The target was the bacterial mRNA interferase RelE.

Target sequence: MTYKLDFYEQALKEWRKLDQSIQVQLKQKLAERLESPRVPASKLRDSKDHYNIKLRGSGYRLVYEVQDHIVTVLVVAVGKRDKNDVYSKAGQRFLF

Starting antibody Fv, numbered sequentially along each chain: VH: EVTLKESGPALVKPTQTLTLTCTFSGFPYSIDDMEVGWIRQPPGKALEWLANIYVLNVKYYNPSLKNRLTISKDTSKNQVVLTMTNMDPVDTATYYCARMYGDAFDVWGQGTMVTVSS VL: DIQMTQSPSSLSASVGDRVTITCLASEDIDDDLAWYQQKPGKAPKLLIYAADKLQSGVPSRFSGSGSGTDYTLTISSLQPEDFATYYCQQSDSTPLTFGGGTKVEIK

Folding the sequences together gives this model.
């Protein structure tokens, strides 16, 4: 079952500002995750439904939420882990 | 160089469904990697955003028209298709497709005039 | 929805004049603002993106400024080919919205 993709509005703005090469790499991994979005090794600590995609060469991270009830993967945050920490941004958006 | 061209009927009767096609050209680019939007402009009036389609079938619609609009990509034809139901004379406008790069529409088609009249 | 109020709605100016067009957003749009030029019978053309960044191929007499809710397009020395209508557009939030336009007429 293939999940639909959607973006939290702030995450879409972050995505649009990425280099095209980073967007292509993340898109390829997102396409894989849409087929099977719950990847245990990528699950965020202390979260039921949040997962990450890592681009280790560049340091970019993408955080998404799995919404099974509407068969949707929602991108919550995109950024580098070492500046304006993407995991802190994602955590703030989970609570709203 | 990327170019976009709109195609569709010039005349539509009220209540009919409008189907517009945006054809992308400009190798080696693929429409799969592009964000494409539709914007309309009634004669002598301001621009109005209708819908965008982006990577992996992510779609955004103007909420004022949401129930009437459907946007899709046909990758094999390098096309984006907009369907708008229940056309009315107030929908008479020039319809543009445009590429959104970053946060602005940087490449526009020439536009296609659609008249809705009995 | 973010409303974009553009002023003036029209103006007349002479070749060589400095022209200023303003765009007021109903809420903070975080510099996610574009300016377009549209000539009669033609599609819009992007001039400025991200509030103050000049699109490739656009003459340097065009500049953008502003932040928050208040944004400005300036034409430093108006040329005959600048006769057109100018639109601002915010891309901070959906729906994407345009200003009402400013028609610039050359005396």
């Amino acid at each position: 079952m293939t999940y639909k993709l959607d973006f939290y509005e702030q995450a879409l703005k972050e995505w649009r500002k990425l280099d095209q090469s980073i967007q292509v790499q993340l898109k390829q991994k997102l396409a894989e995750r849409l087929e099977s979005p719950r990847v245990p090794a990528s699950k965020l600590r202390d979260s039921k439904d949040h997962y990450n995609i890592k681009l280790r060469g560049s340091g970019y991270r993408l955080v998404y939420e799995v919404q099974d009830h509407i068969v949707t993967v929602l991108v919550v945050a995109v950024g580098k882990r070492d500046k304006n920490d993407v995991y802190s941004k994602a955590g703030q958006r989970f609570l709203f | 160089e990327v170019t976009l061209k709109e195609s569709g009927p010039a005349l539509v009767k009220p209540t009919q469904t409008l189907t517009l096609t945006c054809t992308f050209s400009g190798f080696p680019y693929s429409i799969d990697d592009m964000e494409v939007g539709w914007i309309r402009q009634p004669p002598g009036k301001a621009l109005e955003w209708l819908a965008n389609i982006y990577v992996l079938n992510v779609k955004y619609y103007n909420p004022s028209l949401k129930n009437r609009l459907t946007i899709s990509k046909d990758t094999s034809k390098n096309q984006v298709v907009l369907t708008m139901t229940n056309m009315d004379p107030v929908d008479t406008a020039t319809y543009y497709c445009a590429r959104m790069y970053g946060d602005a529409f940087d490449v526009w088609g020439q536009g296609t005039m659609v008249t809705v009249s009995s | 929805d973010i409303q974009m109020t553009q002023s003036p709605s029209s103006l007349s100016a002479s070749v060589g004049d400095r022209v200023t067009i303003t765009c007021l957003a109903s809420e903070d749009i975080d510099d996610d603002l574009a300016w377009y030029q549209q000539k009669p019978g033609k599609a819009p053309k992007l001039l400025i993106y991200a509030a103050d960044k000049l699109q490739s191929g656009v003459p340097s007499r065009f500049s953008g400024s502003g932040s928050g809710t208040d944004y400005t397009l300036t034409i430093s020395s108006l040329q005959p080919e600048d006769f057109a209508t100018y639109y601002c557009q915010q891309s901070d939030s959906t729906p994407l919205t345009f200003g009402g336009g400013t028609k610039v007429e050359i005396k």

The structures and binding outcomes here are all predictions, with no affinity measurements behind them.

## Round 1: VH Asn52Asp and VL Ser91Tyr

Combining VH Asn52Asp with VL Ser91Tyr gave a design expected to be a weaker binder than the starting Fv, which remained the incumbent. Both original residues only grazed RelE Arg16. The variant could not be placed reliably on the target, so the contacts did not reveal whether the added charge or the bulkier ring was responsible.

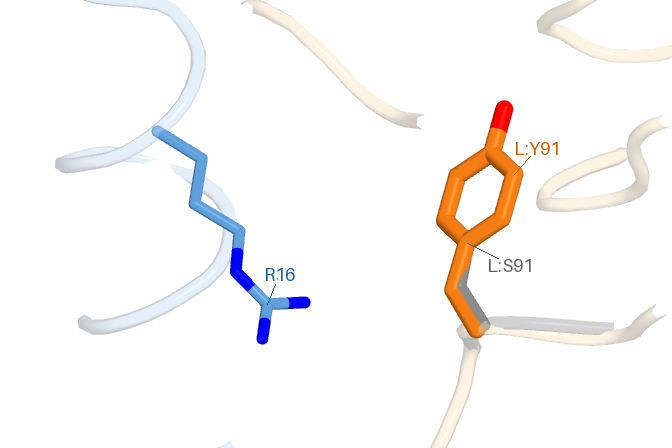
VL Ser91Tyr near RelE Arg16, with the old side chain in gray, the new one in orange and the target in blue. Throughout, dashed lines are the polar contacts of just the one model drawn; the text counts only contacts that most of the models share.

## Round 2: VH Leu56Met

With VH Leu56Met, the modelled interaction got weaker. In CDR-H2, the leucine had nestled among RelE Leu5, Lys27, Leu30, Ala31 and Leu34, a largely nonpolar patch. Methionine is also hydrophobic, but its flexible, unbranched chain may have fitted less well. No dependable pose was available to confirm that.

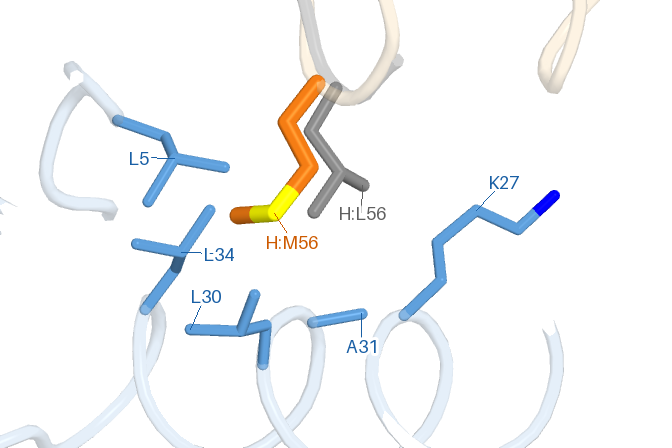
VH Leu56Met overlaid on the incumbent's pose, among RelE Leu5, Lys27, Leu30, Ala31 and Leu34.

## Round 3: VH Leu56Lys

VH Leu56Lys was also expected to be a weaker binder than the incumbent. Its placement was uncertain, but in the old arrangement lysine would have brought a positive charge into that nonpolar patch, close to RelE Lys27. Both desolvation and repulsion were plausible costs, and leucine stayed.

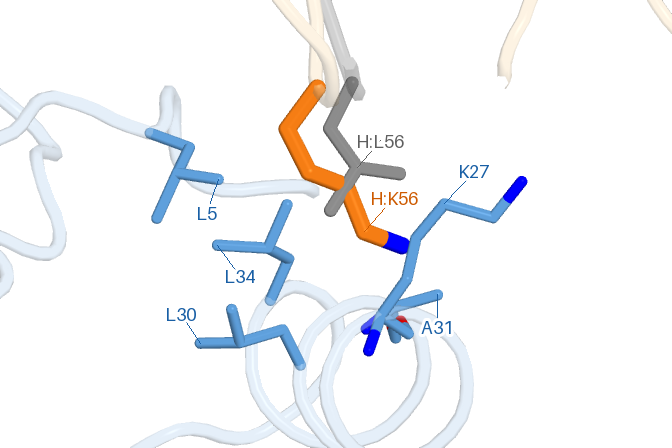
VH Leu56Lys superimposed on the incumbent's pose, with RelE Leu5, Lys27, Leu30, Ala31 and Leu34.

## Round 4: VH Asp32Trp and Asp33Gln

The CDR-H1 pair VH Asp32Trp and Asp33Gln weakened the modelled interaction. VH Asp33 had formed a salt bridge with RelE Lys27, while VH Asp32 only brushed that lysine. Neutral glutamine cannot replace an ion pair, which offered one explanation. However, the variant had no clear binding geometry, and the large tryptophan could also have contributed.

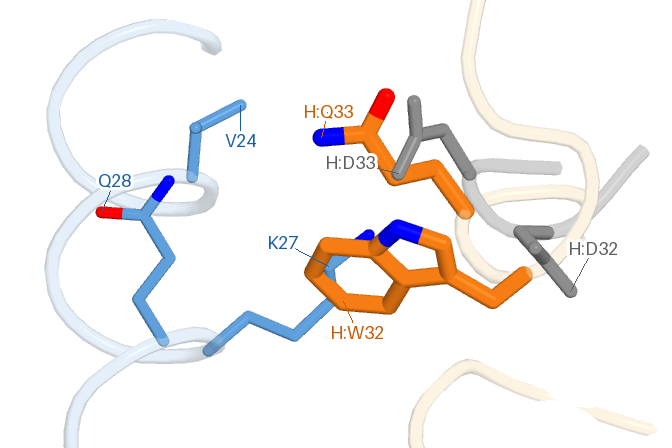
VH Asp32Trp and Asp33Gln overlaid on the incumbent's pose, beside RelE Val24, Lys27 and Gln28.

## Round 5: VL Thr94Ile

A weaker binder was predicted for VL Thr94Ile in CDR-L3. Threonine had been linked to RelE Glu9 by a backbone hydrogen bond. Isoleucine keeps the same backbone groups while replacing the hydroxyl with nonpolar bulk, and without a trustworthy pose the decline went unexplained.

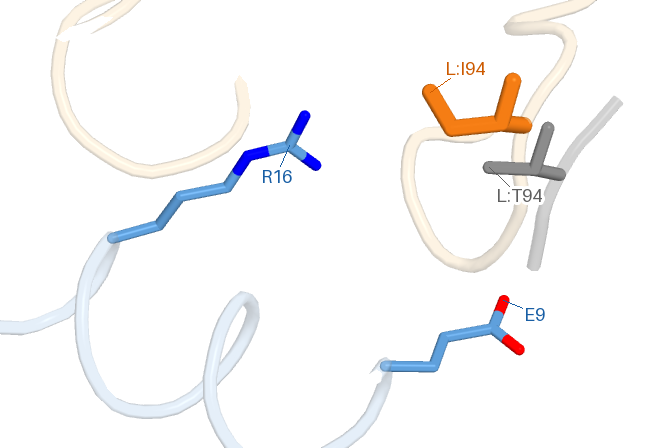
VL Thr94Ile with RelE Glu9 and Arg16.

## Round 6: VH Glu35Asn

With VH Glu35Asn in CDR-H1, the modelled interaction got stronger, and this design became the incumbent. Glutamate had formed a salt bridge with RelE Arg16, whereas the shorter, neutral asparagine only skimmed RelE Trp15 and Gln23.

The gains appeared elsewhere. RelE Arg16 picked up a backbone-to-backbone hydrogen bond with VH Gly102 and a backbone hydrogen bond with VL Ser91, while VL Asp32 gained a salt bridge to RelE Lys17. Giving up one ion pair may have let the surrounding loops settle more favorably against this helix.

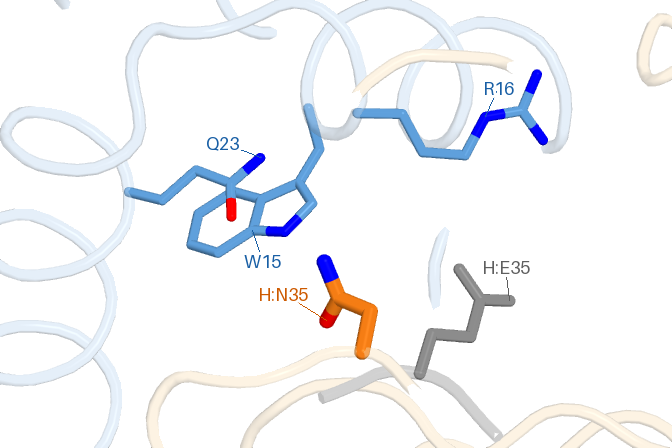
VH Glu35Asn with RelE Trp15, Arg16 and Gln23.

## Round 7: VH Val58Asn

VH Val58Asn, in CDR-H2, was expected to be a much weaker binder than the new incumbent. Valine had rested against Leu5 and Phe7 on a RelE strand. The variant gave no reliable pose, but a polar amide was probably a poor partner for those hydrophobic side chains, which cannot satisfy its hydrogen bonds.

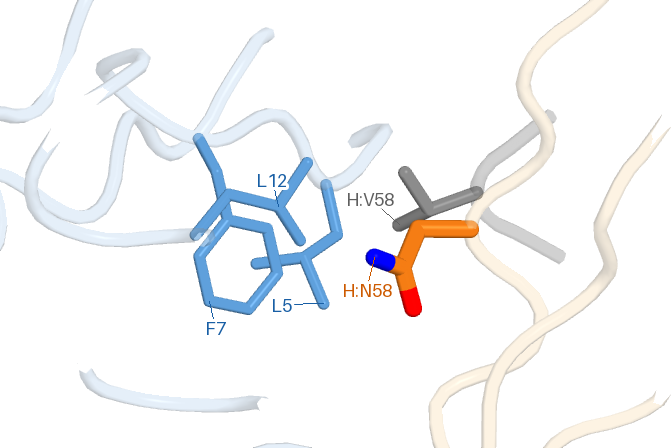
VH Val58Asn beside RelE Leu5, Phe7 and Leu12.

## Round 8: VH Val55Ile and Tyr60Arg

Two CDR-H2 substitutions, VH Val55Ile and Tyr60Arg, together strengthened the modelled interaction, and both were carried forward. Isoleucine kept valine's packing against RelE Trp15 and Lys27. The tyrosine had hydrogen-bonded to RelE Asp6 and leaned on Leu12. Arginine instead formed salt bridges with RelE Asp6 and Glu9, hydrogen-bonded to the Phe7 backbone, and lay against Glu9 and Leu12.

Elsewhere, VH Asp103 gained a salt bridge to RelE Arg16 and VL Thr94 a hydrogen bond to RelE Glu9, although the VH Gly102 backbone bond was lost. A long cationic side chain seemed well suited to the two acids, but neither substitution was tested alone.

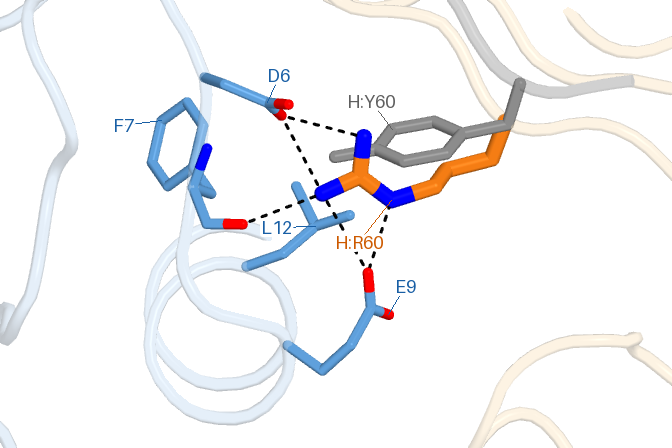
VH Tyr60Arg with RelE Asp6, Phe7, Glu9 and Leu12.

## Round 9: VL Thr94Tyr

A stronger binder was predicted for VL Thr94Tyr, which became the incumbent. Threonine's hydrogen bond to RelE Glu9 gave way to tyrosine packing against RelE Leu12. The VH Gly102 backbone bond to RelE Arg16 returned, and VH Arg60 stopped packing against RelE Glu9 while keeping the salt bridge. The ring may have reached nonpolar surface that isoleucine could not, though round 5 used an earlier background.

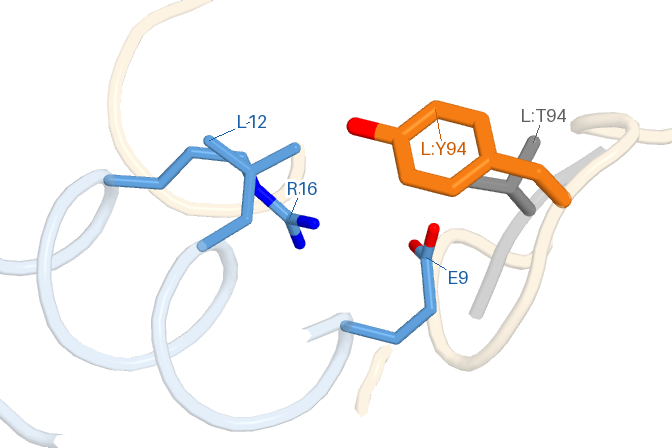
VL Thr94Tyr near RelE Glu9, Leu12 and Arg16.

## Round 10: VH Tyr54Glu

After VH Tyr54Glu in CDR-H2, the modelled interaction got much weaker. Tyrosine had lain against RelE Leu12 and Arg16, and glutamate kept only Leu12, forming no salt bridge with the arginine. VH Leu56 also lost RelE Leu34, and the VH Gly102 backbone bond disappeared. An unpaired charge against nonpolar surface was a likely penalty.

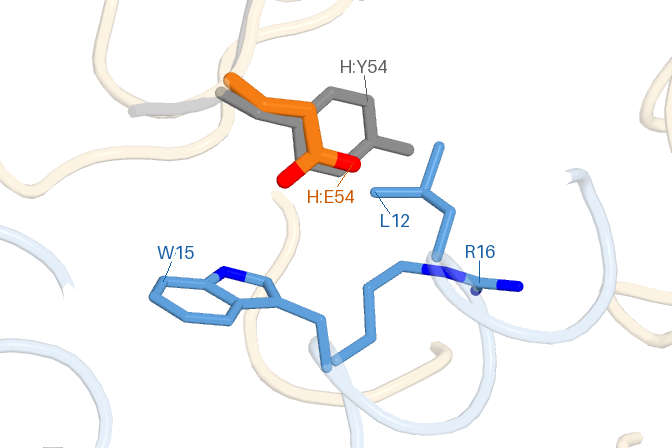
VH Tyr54Glu with RelE Leu12, Trp15 and Arg16.

## Round 11: VL Leu96Phe

VL Leu96Phe in CDR-L3 left predicted binding about the same. Leucine had made no consistent target contact, whereas the larger phenylalanine reached RelE Arg16, and VH Asn35 gained a hydrogen bond to RelE Gln23. These additions brought no clear benefit, so the incumbent stayed.

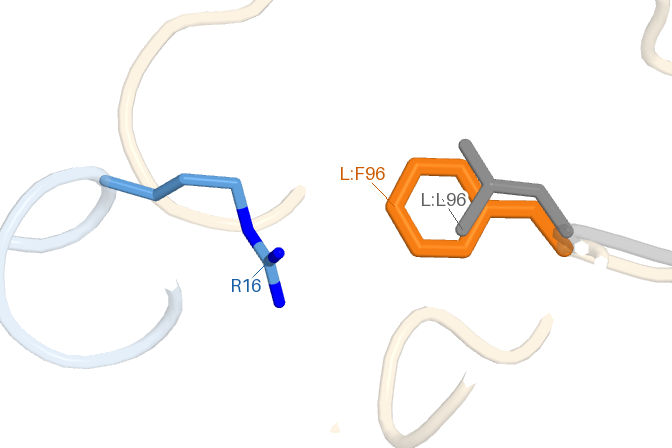
VL Leu96Phe beside RelE Arg16.

## Round 12: VH Tyr54Trp

The VH Tyr54Trp variant was expected to be a far weaker binder. Tryptophan kept the contacts with RelE Leu12 and Arg16 and added Trp15. However, VH Asp33 lost its packing against RelE Val24, while RelE Arg16 lost both VH Met100 and the VH Gly102 backbone bond. The larger ring may have made room for itself at its neighbors' expense.

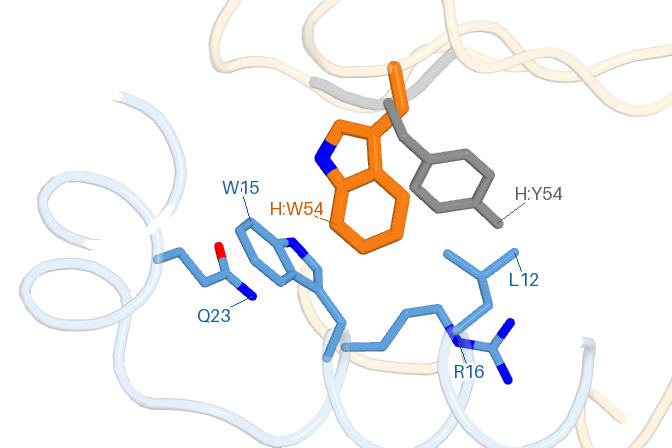
VH Tyr54Trp among RelE Leu12, Trp15, Arg16 and Gln23.

## Round 13: VH Val58Met

VH Val58Met made the modelled interaction weaker. Methionine retained valine's contacts with RelE Leu5 and Phe7 and extended to Asp6 and Leu12, so lost contacts did not explain the result. Taken with the asparagine variant, it suggested that this site preferred a side chain both compact and nonpolar.

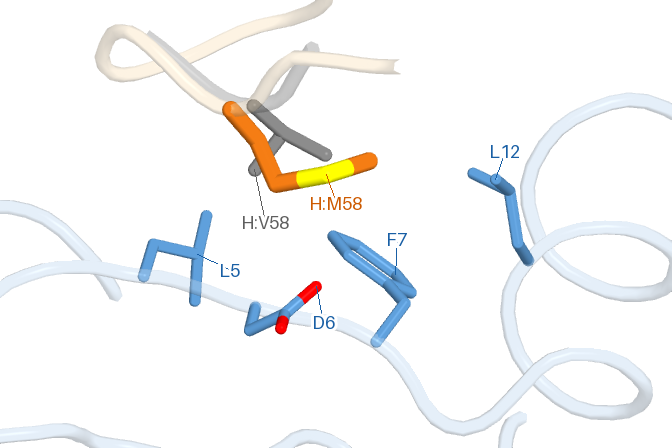
VH Val58Met with RelE Leu5, Asp6, Phe7 and Leu12.

## Round 14: VH Tyr101Met

With VH Tyr101Met in CDR-H3, the modelled interaction was essentially unchanged, and the incumbent was kept. Tyrosine had rested on RelE Gln20, while methionine found no lasting partner, and VH Leu56 lost touch with RelE Leu34. The ring's contact with that polar residue apparently contributed little.

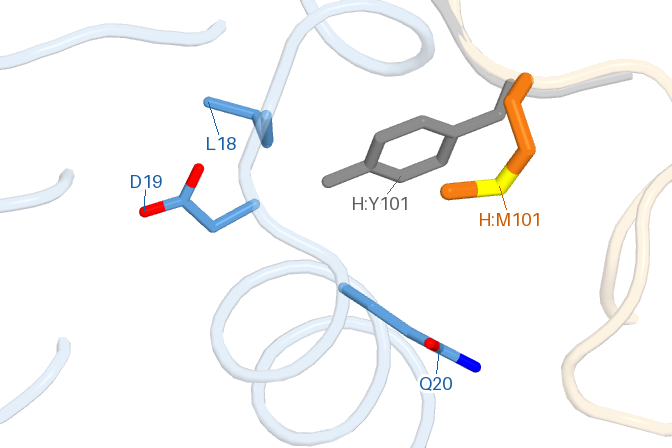
VH Tyr101Met near RelE Leu18, Asp19 and Gln20.

## Round 15: VH Arg60Phe and VL Ser93Thr

Pairing VH Arg60Phe with VL Ser93Thr produced a much weaker predicted binder. Phenylalanine still touched RelE Leu12 but lost the salt bridges to Asp6 and Glu9 and the hydrogen bond to the Phe7 backbone. In CDR-L3, serine had lacked a persistent contact, and threonine only grazed RelE Glu9. A new salt bridge between VH Asp32 and RelE Lys27 did not compensate. Losing arginine's polar network was the likelier cause, although the substitutions were not separated.

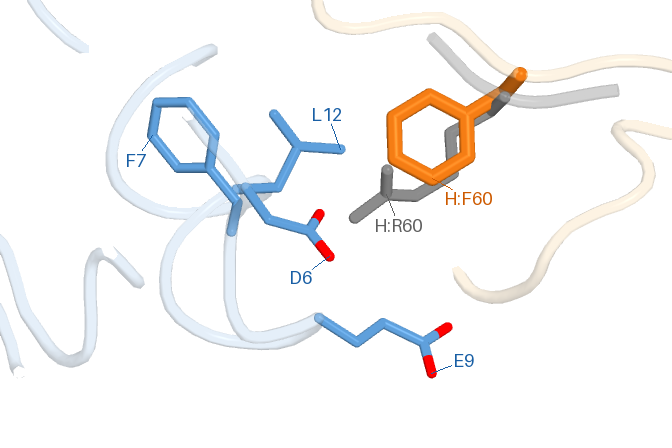
VH Arg60Phe with RelE Asp6, Phe7, Glu9 and Leu12.

## Round 16: VH Tyr54Leu

VH Tyr54Leu was expected to bind about as well as the incumbent and was not adopted. Leucine held on to RelE Leu12 but not Arg16, and the VH Gly102 backbone bond was lost. Glutamate had shared those losses, so they alone could not explain its large decline. Across all three variants, the position seemed to need an uncharged, hydrophobic group smaller than tryptophan.

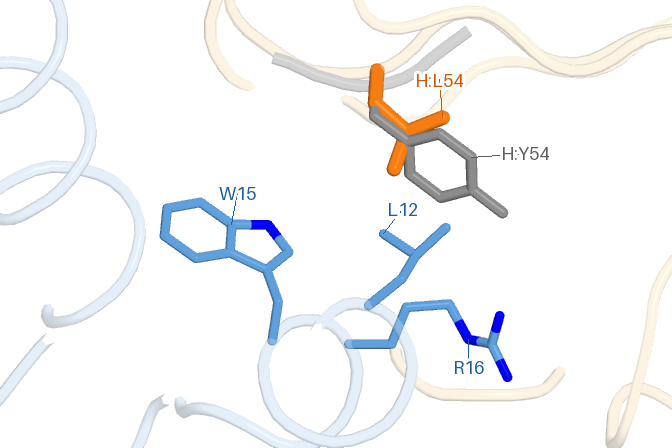
VH Tyr54Leu beside RelE Leu12, Trp15 and Arg16.

## The final design and what RelE favored

The best design came from round 9 and carried VH Glu35Asn, Val55Ile and Tyr60Arg, plus VL Thr94Tyr. It was expected to be a much stronger binder than the starting Fv, with moderate confidence in its predicted interface.

Final sequence: VH: EVTLKESGPALVKPTQTLTLTCTFSGFPYSIDDMNVGWIRQPPGKALEWLANIYILNVKRYNPSLKNRLTISKDTSKNQVVLTMTNMDPVDTATYYCARMYGDAFDVWGQGTMVTVSS VL: DIQMTQSPSSLSASVGDRVTITCLASEDIDDDLAWYQQKPGKAPKLLIYAADKLQSGVPSRFSGSGSGTDYTLTISSLQPEDFATYYCQQSDSYPLTFGGGTKVEIK

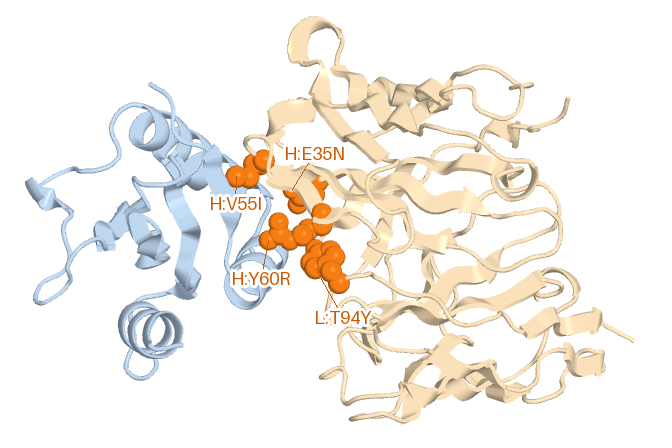
The final complex, with RelE in pale blue, the Fv in pale orange and side chains that differ from the start as orange spheres.

The predictions favored a closely fitted hydrophobic CDR-H2. That meant leucine at VH 56 against RelE Leu5, Leu30, Ala31 and Leu34, compact valine at VH 58 against RelE Leu5 and Phe7, and tyrosine or leucine at VH 54 against RelE Leu12. VH Ile55 and VL Tyr94 extended this packing.

Around that core, the favored design matched charges: VH Arg60 with RelE Asp6 and Glu9, VH Asp33 with RelE Lys27, VL Asp32 with RelE Lys13 and Lys17, and VL Asp92 with RelE Lys13. RelE Arg16 was the exception, apparently better served by packing and backbone hydrogen bonds, with neutral asparagine at VH 35.

The predictions argued against glutamate or tryptophan at VH 54, lysine or methionine at VH 56, asparagine or methionine at VH 58, and isoleucine at VL 94. Paired substitutions that removed VH Asp33 or Arg60 were also disfavored. Extra contacts from a larger side chain did not by themselves make the modelled interaction stronger.